Researcher: The target is a MORN repeat protein: MRVLFLLLLLAFTAVPARSMDQPSVSPEEMEERGGLIHKAGDNAPFTGLVRDLHASGKPRLEARYEAGRLAWSRLWYESGQLAEEVAVAQDTWTIKRYAENGRIEEETVARFRDGRKFSEQSRLWDESGVLRTEAGFQGGKLQGPLKEYAPDGALVRDEVYEQGKLVRKNK

The starting nanobody, numbered sequentially, is: QVQLAESGGGLVQPGGSLRLSCSASGGFSIILNRGWYRQAPGKQRELVASIEGYDILITNYADSVKGRFTISRDNVEKRVYLEMNNLKPEDTAVYYCNADYGDTEYWGQGTQVTVSS

Folding the sequences together gives this model.
């Protein structure tokens, strides 16, 4: 079972070498025009992979663009630990950020409407892995539950907002 | 409340370099849209450079600083930097860190950059 499953994974990764050897460009070769990413000197919006390295030669940035728009990106610490992932599905952006020890520090889901950020929901953790903040925004204003936690995990702020105004204070 | 703090300003000779740093503290430490503005004596505050949104490659620069200044973001330290190279006397100004979160703007106290012999 495991051997056959590994062979199937290898078969799937045996997509034409072109897709596995996909060329990449450095950030210095890129420019932004009208909200779209281009390779400098190219009229068409960029589709492909942008890569950059730390001075040590370890990966620093990997970002995929489709017709000038970000599809996903990854950032790494100099240590090689993943620091950030961004994924874009239609108008929904998911952002995850990690401490150097690999613990999650932030999860954010942002939704765009007509090219503008419409809403955002975020969770923040401290270095001990304790959830410290949960908050939502709509139209740039606090919207929905706002919760804050002490370092021991105790709920110390529990409020509800509508359009930036406090409408309920539970704690 | 979010509080922004600038550092790295100072006195430098023409052709020199400085690196400004902006950090955030306070309630929400997530600062997504970050920018640097400057104000010279007798002039209006102007945009110098900004990073907008979640795409680290989408940056904006004033024409007067393109090729000399570089804005960058350190997501780990939650800092934004302005690398200033080949400084000119006309770059003399107070430099302000700015951050947007929706319709809310936050500003630092400013740091002086003086380019003079």
């Amino acid at each position: 079972m495991r051997v056959l499953f590994l062979l199937l994974l290898l078969a799937f990764t045996a997509v034409p070498a072109r897709s596995m050897d996909q060329p990449s460009v450095s950030p210095e070769e890129m420019e932004e025009r009208g909200g779209l990413i281009h390779k400098a000197g190219d009229n068409a919006p960029f589709t492909g992979l942008v890569r950059d390295l730390h001075a040590s030669g370890k990966p620093r940035l990997e970002a995929r663009y489709e017709a000038g728009r970000l599809a996903w990106s990854r950032l790494w610490y100099e240590s090689g630990q993943l620091a950030e992932e961004v994924a874009v599905a239609q108008d929904t952006w998911t952002i995850k950020r990690y401490a150097e020890n690999g613990r999650i520090e932030e999860e954010t889901v942002a939704r765009f409407r007509d090219g503008r950020k419409f809403s955002e929901q975020s969770r923040l953790w401290d270095e001990s892995g304790v959830l410290r903040t949960e908050a939502g925004f709509q139209g740039g204003k606090l919207q929905g539950p706002l919760k804050e936690y002490a370092p021991d995990g105790a709920l110390v702020r529990d409020e509800v907002y509508e359009q930036g105004k406090l409408v309920r204070k539970n704690k | 409340q979010v509080q922004l703090a600038e550092s790295g300003g100072g006195l430098v000779q023409p052709g020199g370099s400085l690196r400004l740093s902006c950090s955030a503290s306070g309630g929400f430490s997530i600062i997504l849209n970050r920018g640097w503005y400057r104000q010279a004596p007798g002039k209006q505050r102007e945009l110098v450079a900004s990073i907008e949104g979640y795409d680290i490659l989408i940056t904006n620069y004033a024409d007067s600083v393109k090729g000399r200044f570089t804005i960058s973001r350190d997501n780990v330290e939650k800092r934004v930097y302005l690398e200033m190279n080949n400084l000119k006397p006309e770059d003399t100004a107070v430099y302000y860190c700015n951050a947007d979160y929706g319709d809310t703007e936050y500003w630092g106290q400013g740091t002086q950059v003086t380019v003079s012999s």

Modeller: All structures and binding effects here are predicted by computation, not measured.

Researcher: What happens with Tyr54Lys and Gly102Leu in the binder?

Modeller: Tyr54, in CDR2, lies against target Trp93, Ile95, Ala110, Phe112 and Lys117 and hydrogen-bonds to Glu120. Gly102, in CDR3, grazes target Gly140. The variant comes out far behind in the prediction, with no reliable placement. Losing the aromatic ring may be responsible, but the replacements cannot be separated.

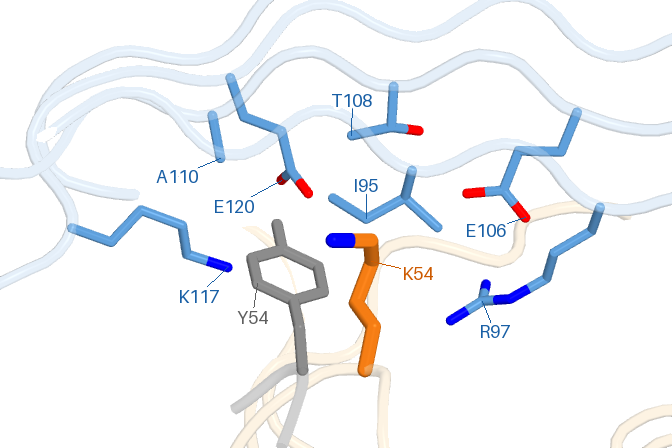
Tyr54Lys overlaid on the earlier pose near target Ile95 and Glu120, with the old side chain gray, the new orange and target residues blue. Dashes in these pictures mark polar contacts in a single prediction; the text follows the consensus of the predictions, so the two can differ.

Researcher: And Gly53Asn in CDR2?

Modeller: Gly53 has no steady target contact. This comes out ahead and becomes the working design. Asn53 brushes target Arg97, while binder Tyr54 loses target Phe112. A polar amide may suit the arginine, though so light a contact explains little.

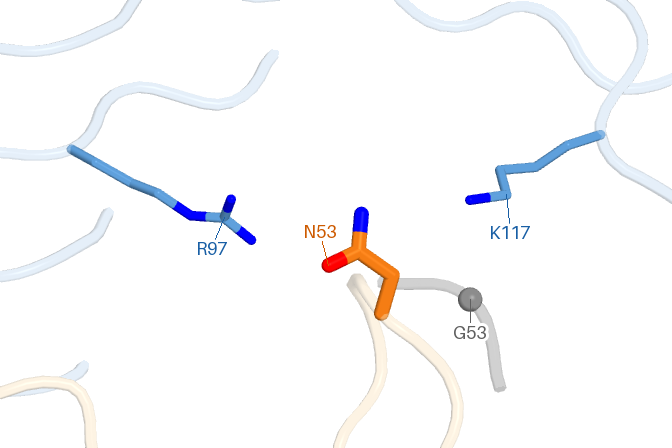
Gly53Asn with target Arg97 and Lys117.

Researcher: What about Ile30Ser with Glu105Gln?

Modeller: Ile30, in CDR1, rests on target Glu106 and Leu124; binder Glu105, in CDR3, has no lasting contact. The prediction puts the pair ahead, and both are kept. Ser30 meets target Arg97 and hydrogen-bonds to Glu106 through backbone and side chain, while Gln105 stays uninvolved. A hydroxyl plausibly suits this charged patch better than a hydrocarbon, though neither replacement is tested alone.

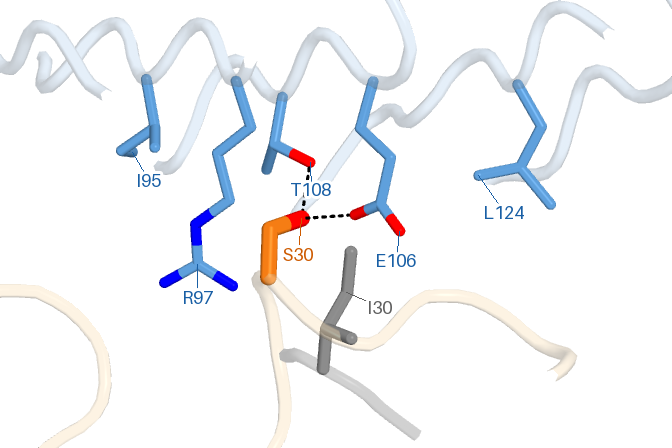
Ile30Ser with target Arg97, Glu106 and Leu124.

Researcher: How do Ser29Ala and Ile58Ala fare?

Modeller: Ser29, in CDR1, skims target Glu106; Ile58, in CDR2, sits against target Glu32 and Ile37. The variant falls behind the working design. Ala29 loses contact, Ala58 only grazes Ile37, and binder Glu52 nears target Glu32. Lost packing and charge repulsion may both contribute.

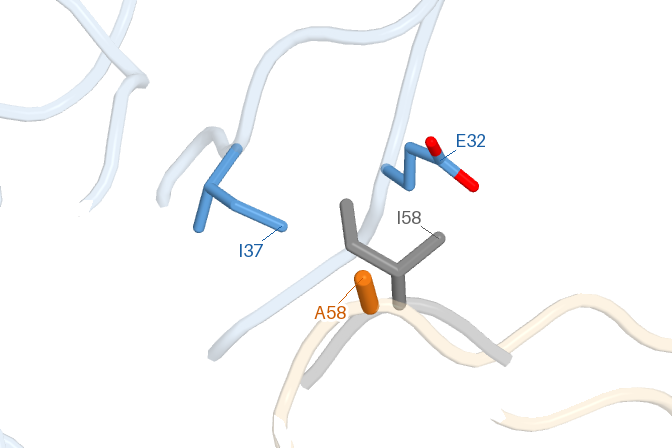
Ile58Ala with target Glu32 and Ile37.

Researcher: What does Asp55Leu do?

Modeller: Asp55, in CDR2, hydrogen-bonds to target Tyr65 and nestles among Tyr65, Leu70 and Trp93. Leucine lands far behind in the prediction. It retains only Trp93, the binder shifts, and framework Arg73 loses its salt bridge to target Glu84. Despite the hydrophobic neighbours, this site seems to need a hydrogen-bond acceptor.

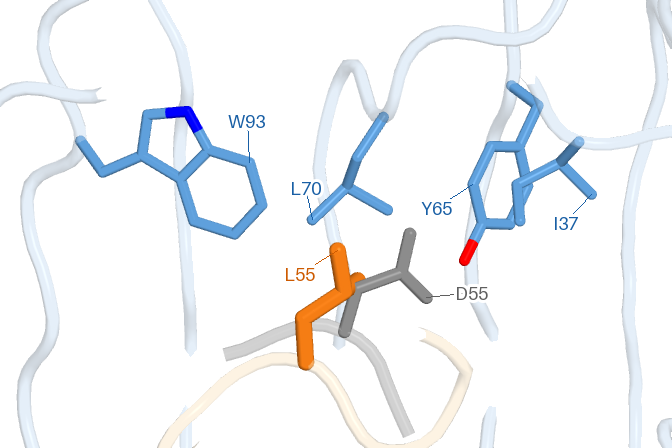
Asp55Leu with target Tyr65, Leu70 and Trp93.

Researcher: And Tyr54Phe with Ile58Leu?

Modeller: In the working design, Tyr54 contacts target Trp93, Ile95 and Ala110, and Ile58 contacts target Glu32 and Ile37. This pair comes out behind. Both new residues keep those partners, but binder Arg73 loses its bridge to target Glu84. The missing hydroxyl or altered branching might disturb the fit; the contacts do not say which.

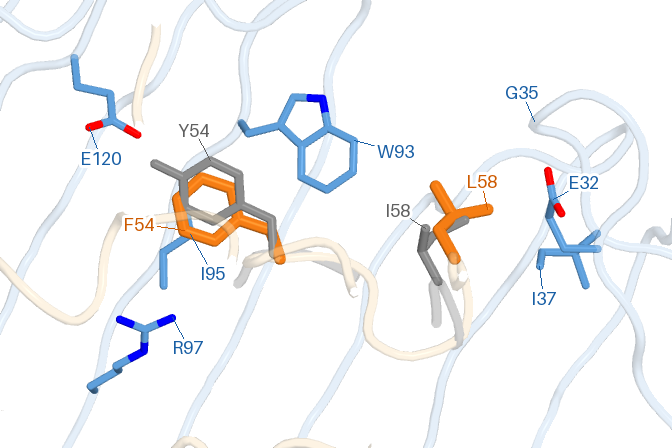
Tyr54Phe and Ile58Leu with target Glu32, Ile37, Trp93 and Ile95.

Researcher: What about Asp55Thr?

Modeller: It replaces the aspartate held against target Tyr65, Leu70 and Trp93. The prediction places it far behind. Thr55 scarcely reaches Tyr65, the binder moves, and its Phe28 and Ile31 lose target Thr133 and Phe137, respectively. Polarity alone seems insufficient, perhaps because threonine's hydroxyl sits too close to the backbone.

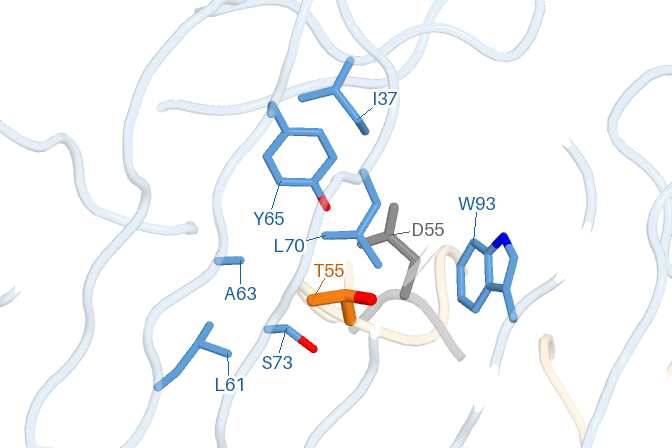
Asp55Thr with target Tyr65, Leu70 and Trp93.

Researcher: Suppose Phe28Leu accompanies Asp55Thr?

Modeller: Phe28, in CDR1, spreads across target Ser122, Arg123, Leu124, Thr133, Ala135 and Phe137, while Asp55 bonds to target Tyr65. This variant also trails far behind. In a shifted pose, Leu28 keeps only Ser122, Ala135 and Phe137, and Thr55 meets target Leu70. Leucine covers less surface, but Asp55Thr alone is already very costly, so leucine's share is unclear.

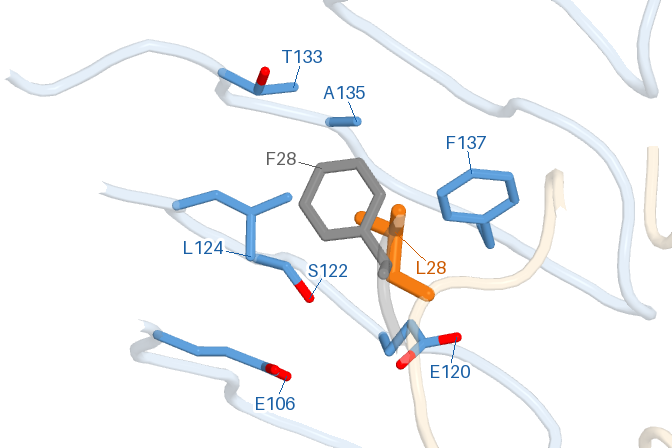
Phe28Leu with target Ser122, Leu124, Thr133, Ala135 and Phe137.

Researcher: How does Leu57Arg fare?

Modeller: Leu57, in CDR2, tucks against target Pro27, Val50 and Tyr65. Arginine comes out far behind, without a dependable pose. A long, charged side chain probably fits poorly on this largely nonpolar patch.

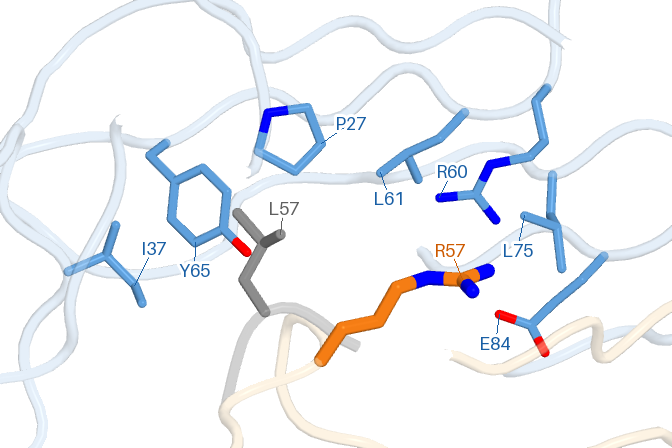
Leu57Arg overlaid on the earlier pose near target Pro27, Arg60 and Tyr65.

Researcher: And Asp103His in CDR3?

Modeller: Asp103 makes no consistent target contact. The variant ends up behind in the prediction. His103 just brushes target Gly139, which does not explain the loss.

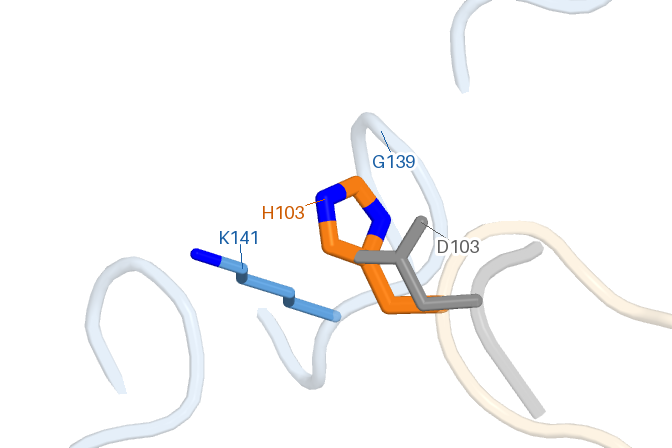
Asp103His with target Gly139 and Lys141.

Researcher: What happens with Ser30Val and Asp55Ala?

Modeller: Ser30 touches target Arg97 and hydrogen-bonds to Glu106; Asp55 hydrogen-bonds to target Tyr65. Together the replacements fall far behind. The binder repositions, with Val30 on target Trp93 and Ala55 on target Leu70, and its Leu57 leaves target Val50 and Tyr65. Neither new side chain can hydrogen-bond, which likely loosens both loops' hold.

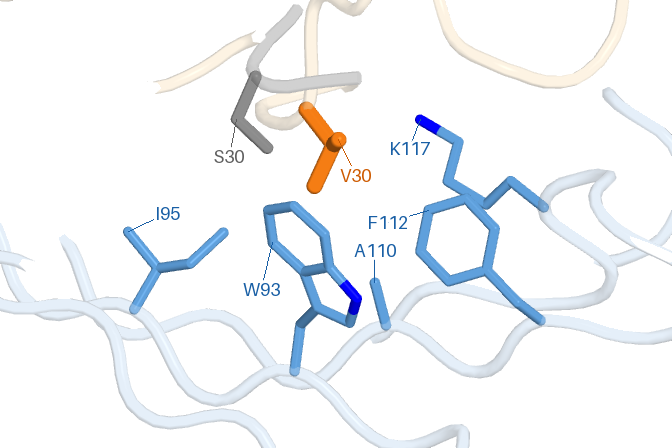
Ser30Val near target Trp93 and Ile95, with the old binder overlaid on the new pose.

Researcher: What about Tyr54Leu with Asp55Lys?

Modeller: Tyr54 rests on target Trp93, Ile95 and Ala110, and Asp55 on target Tyr65, Leu70 and Trp93. The prediction leaves this variant far behind and finds no trustworthy placement. Removing the ring while reversing the neighbouring charge probably disrupts CDR2's fit.

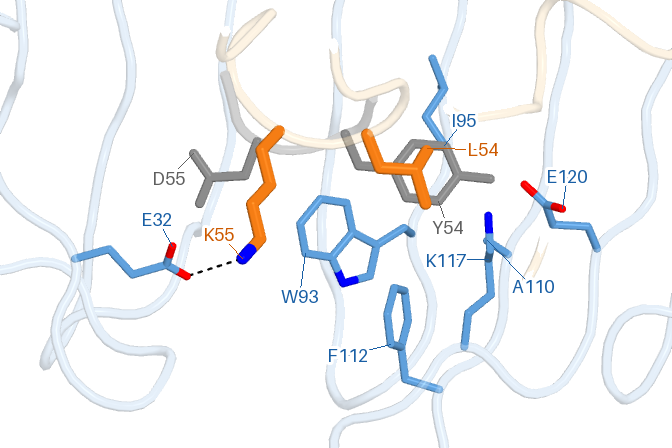
Tyr54Leu and Asp55Lys with target Trp93, Ile95 and Ala110.

Researcher: And Asp55Asn?

Modeller: Here an amide replaces the carboxylate that bonds to target Tyr65. It comes out behind, though by less than leucine or threonine. Asn55 keeps the hydrogen bond and touches target Leu70 and Trp93, but no longer packs against Tyr65. Similar shape seems to preserve much of the fit, while the charged aspartate may be the better acceptor.

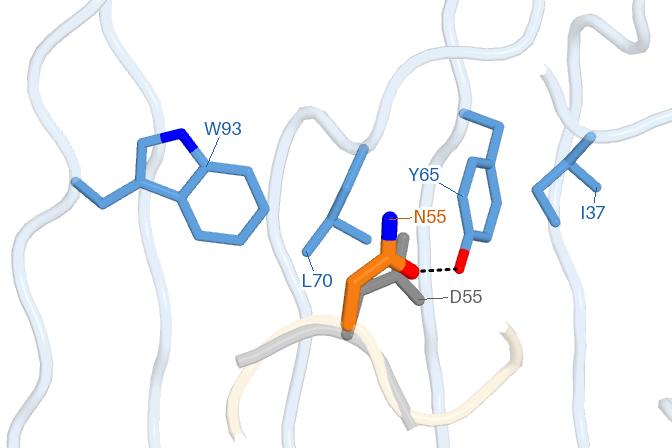
Asp55Asn with target Tyr65, Leu70 and Trp93.

Researcher: How do Tyr54Lys and Asp55Pro fare?

Modeller: Both original residues touch target Trp93, and Asp55 supplies the bond to target Tyr65. The pair comes out far behind, with its pose uncertain. Ring and acceptor are both gone, and proline may also distort the loop.

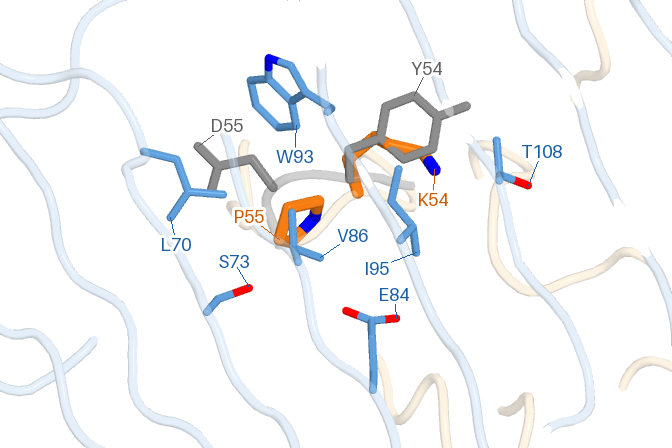
Tyr54Lys and Asp55Pro overlaid on the earlier pose near target Leu70, Trp93 and Ile95.

Researcher: What about Glu52Asn with Gly102Asp?

Modeller: Glu52, in CDR2, has no steady target partner, and Gly102 lightly touches target Gly140. This variant comes out ahead in the prediction, and both replacements are kept. Asp102 presses against Gly140 and hydrogen-bonds to its backbone. Asn52 makes no steady contact, but framework Asn75 gains hydrogen bonds to target Tyr77 and the backbone of Tyr98. These bonds may help, as may removing a negative charge that can approach target Glu32; neither replacement is isolated.

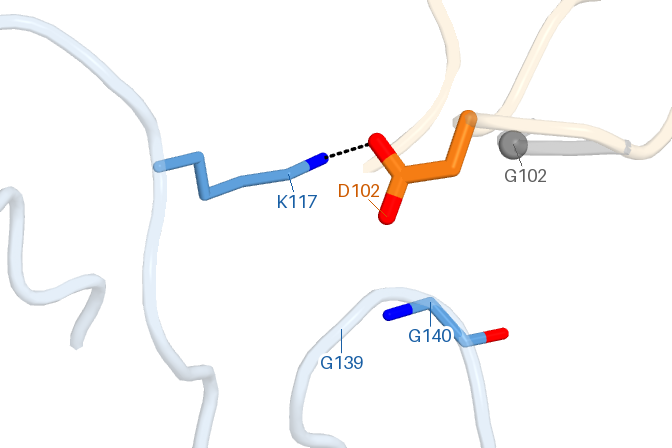
Gly102Asp with target Lys117, Gly139 and Gly140.

Researcher: Which design is best overall?

Modeller: That one, which is predicted far ahead of the start, with a confidently modelled interface. It carries Ile30Ser, Glu52Asn, Gly53Asn, Gly102Asp and Glu105Gln: QVQLAESGGGLVQPGGSLRLSCSASGGFSSILNRGWYRQAPGKQRELVASINNYDILITNYADSVKGRFTISRDNVEKRVYLEMNNLKPEDTAVYYCNADYDDTQYWGQGTQVTVSS

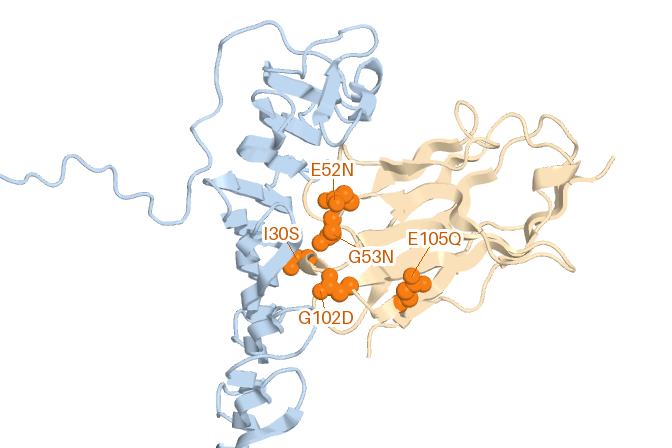
The final complex, with the target pale blue, the binder pale orange and the side chains that differ from the start as orange spheres.

Researcher: What does this target want from a binder?

Modeller: In CDR2, the predictions favor aromatic Tyr54 against target Trp93 and Ile95, with its hydroxyl reaching Glu120; Asp55 bonded to target Tyr65; and hydrophobic Leu57 on target Pro27, Val50 and Tyr65. Asn53, the only gain isolated, hydrogen-bonds to target Arg97 in the final model.

In CDR1, they favor a broad Phe28 ring over target Leu124, Ala135 and Phe137, and small, polar Ser29 and Ser30 beside target Arg97 and Glu106. In CDR3, Tyr101 bonds to target Glu120 and Asp102 to the backbone of target Gly140. Framework Arg73 and Lys78 add salt bridges to target Glu84 and Glu105.

The predictions disfavor a positive charge at binder position 57 and every replacement tried at 55, where asparagine costs least. Changing binder Phe28, Tyr54 or Ile58 also looks risky, although that evidence comes only from paired replacements.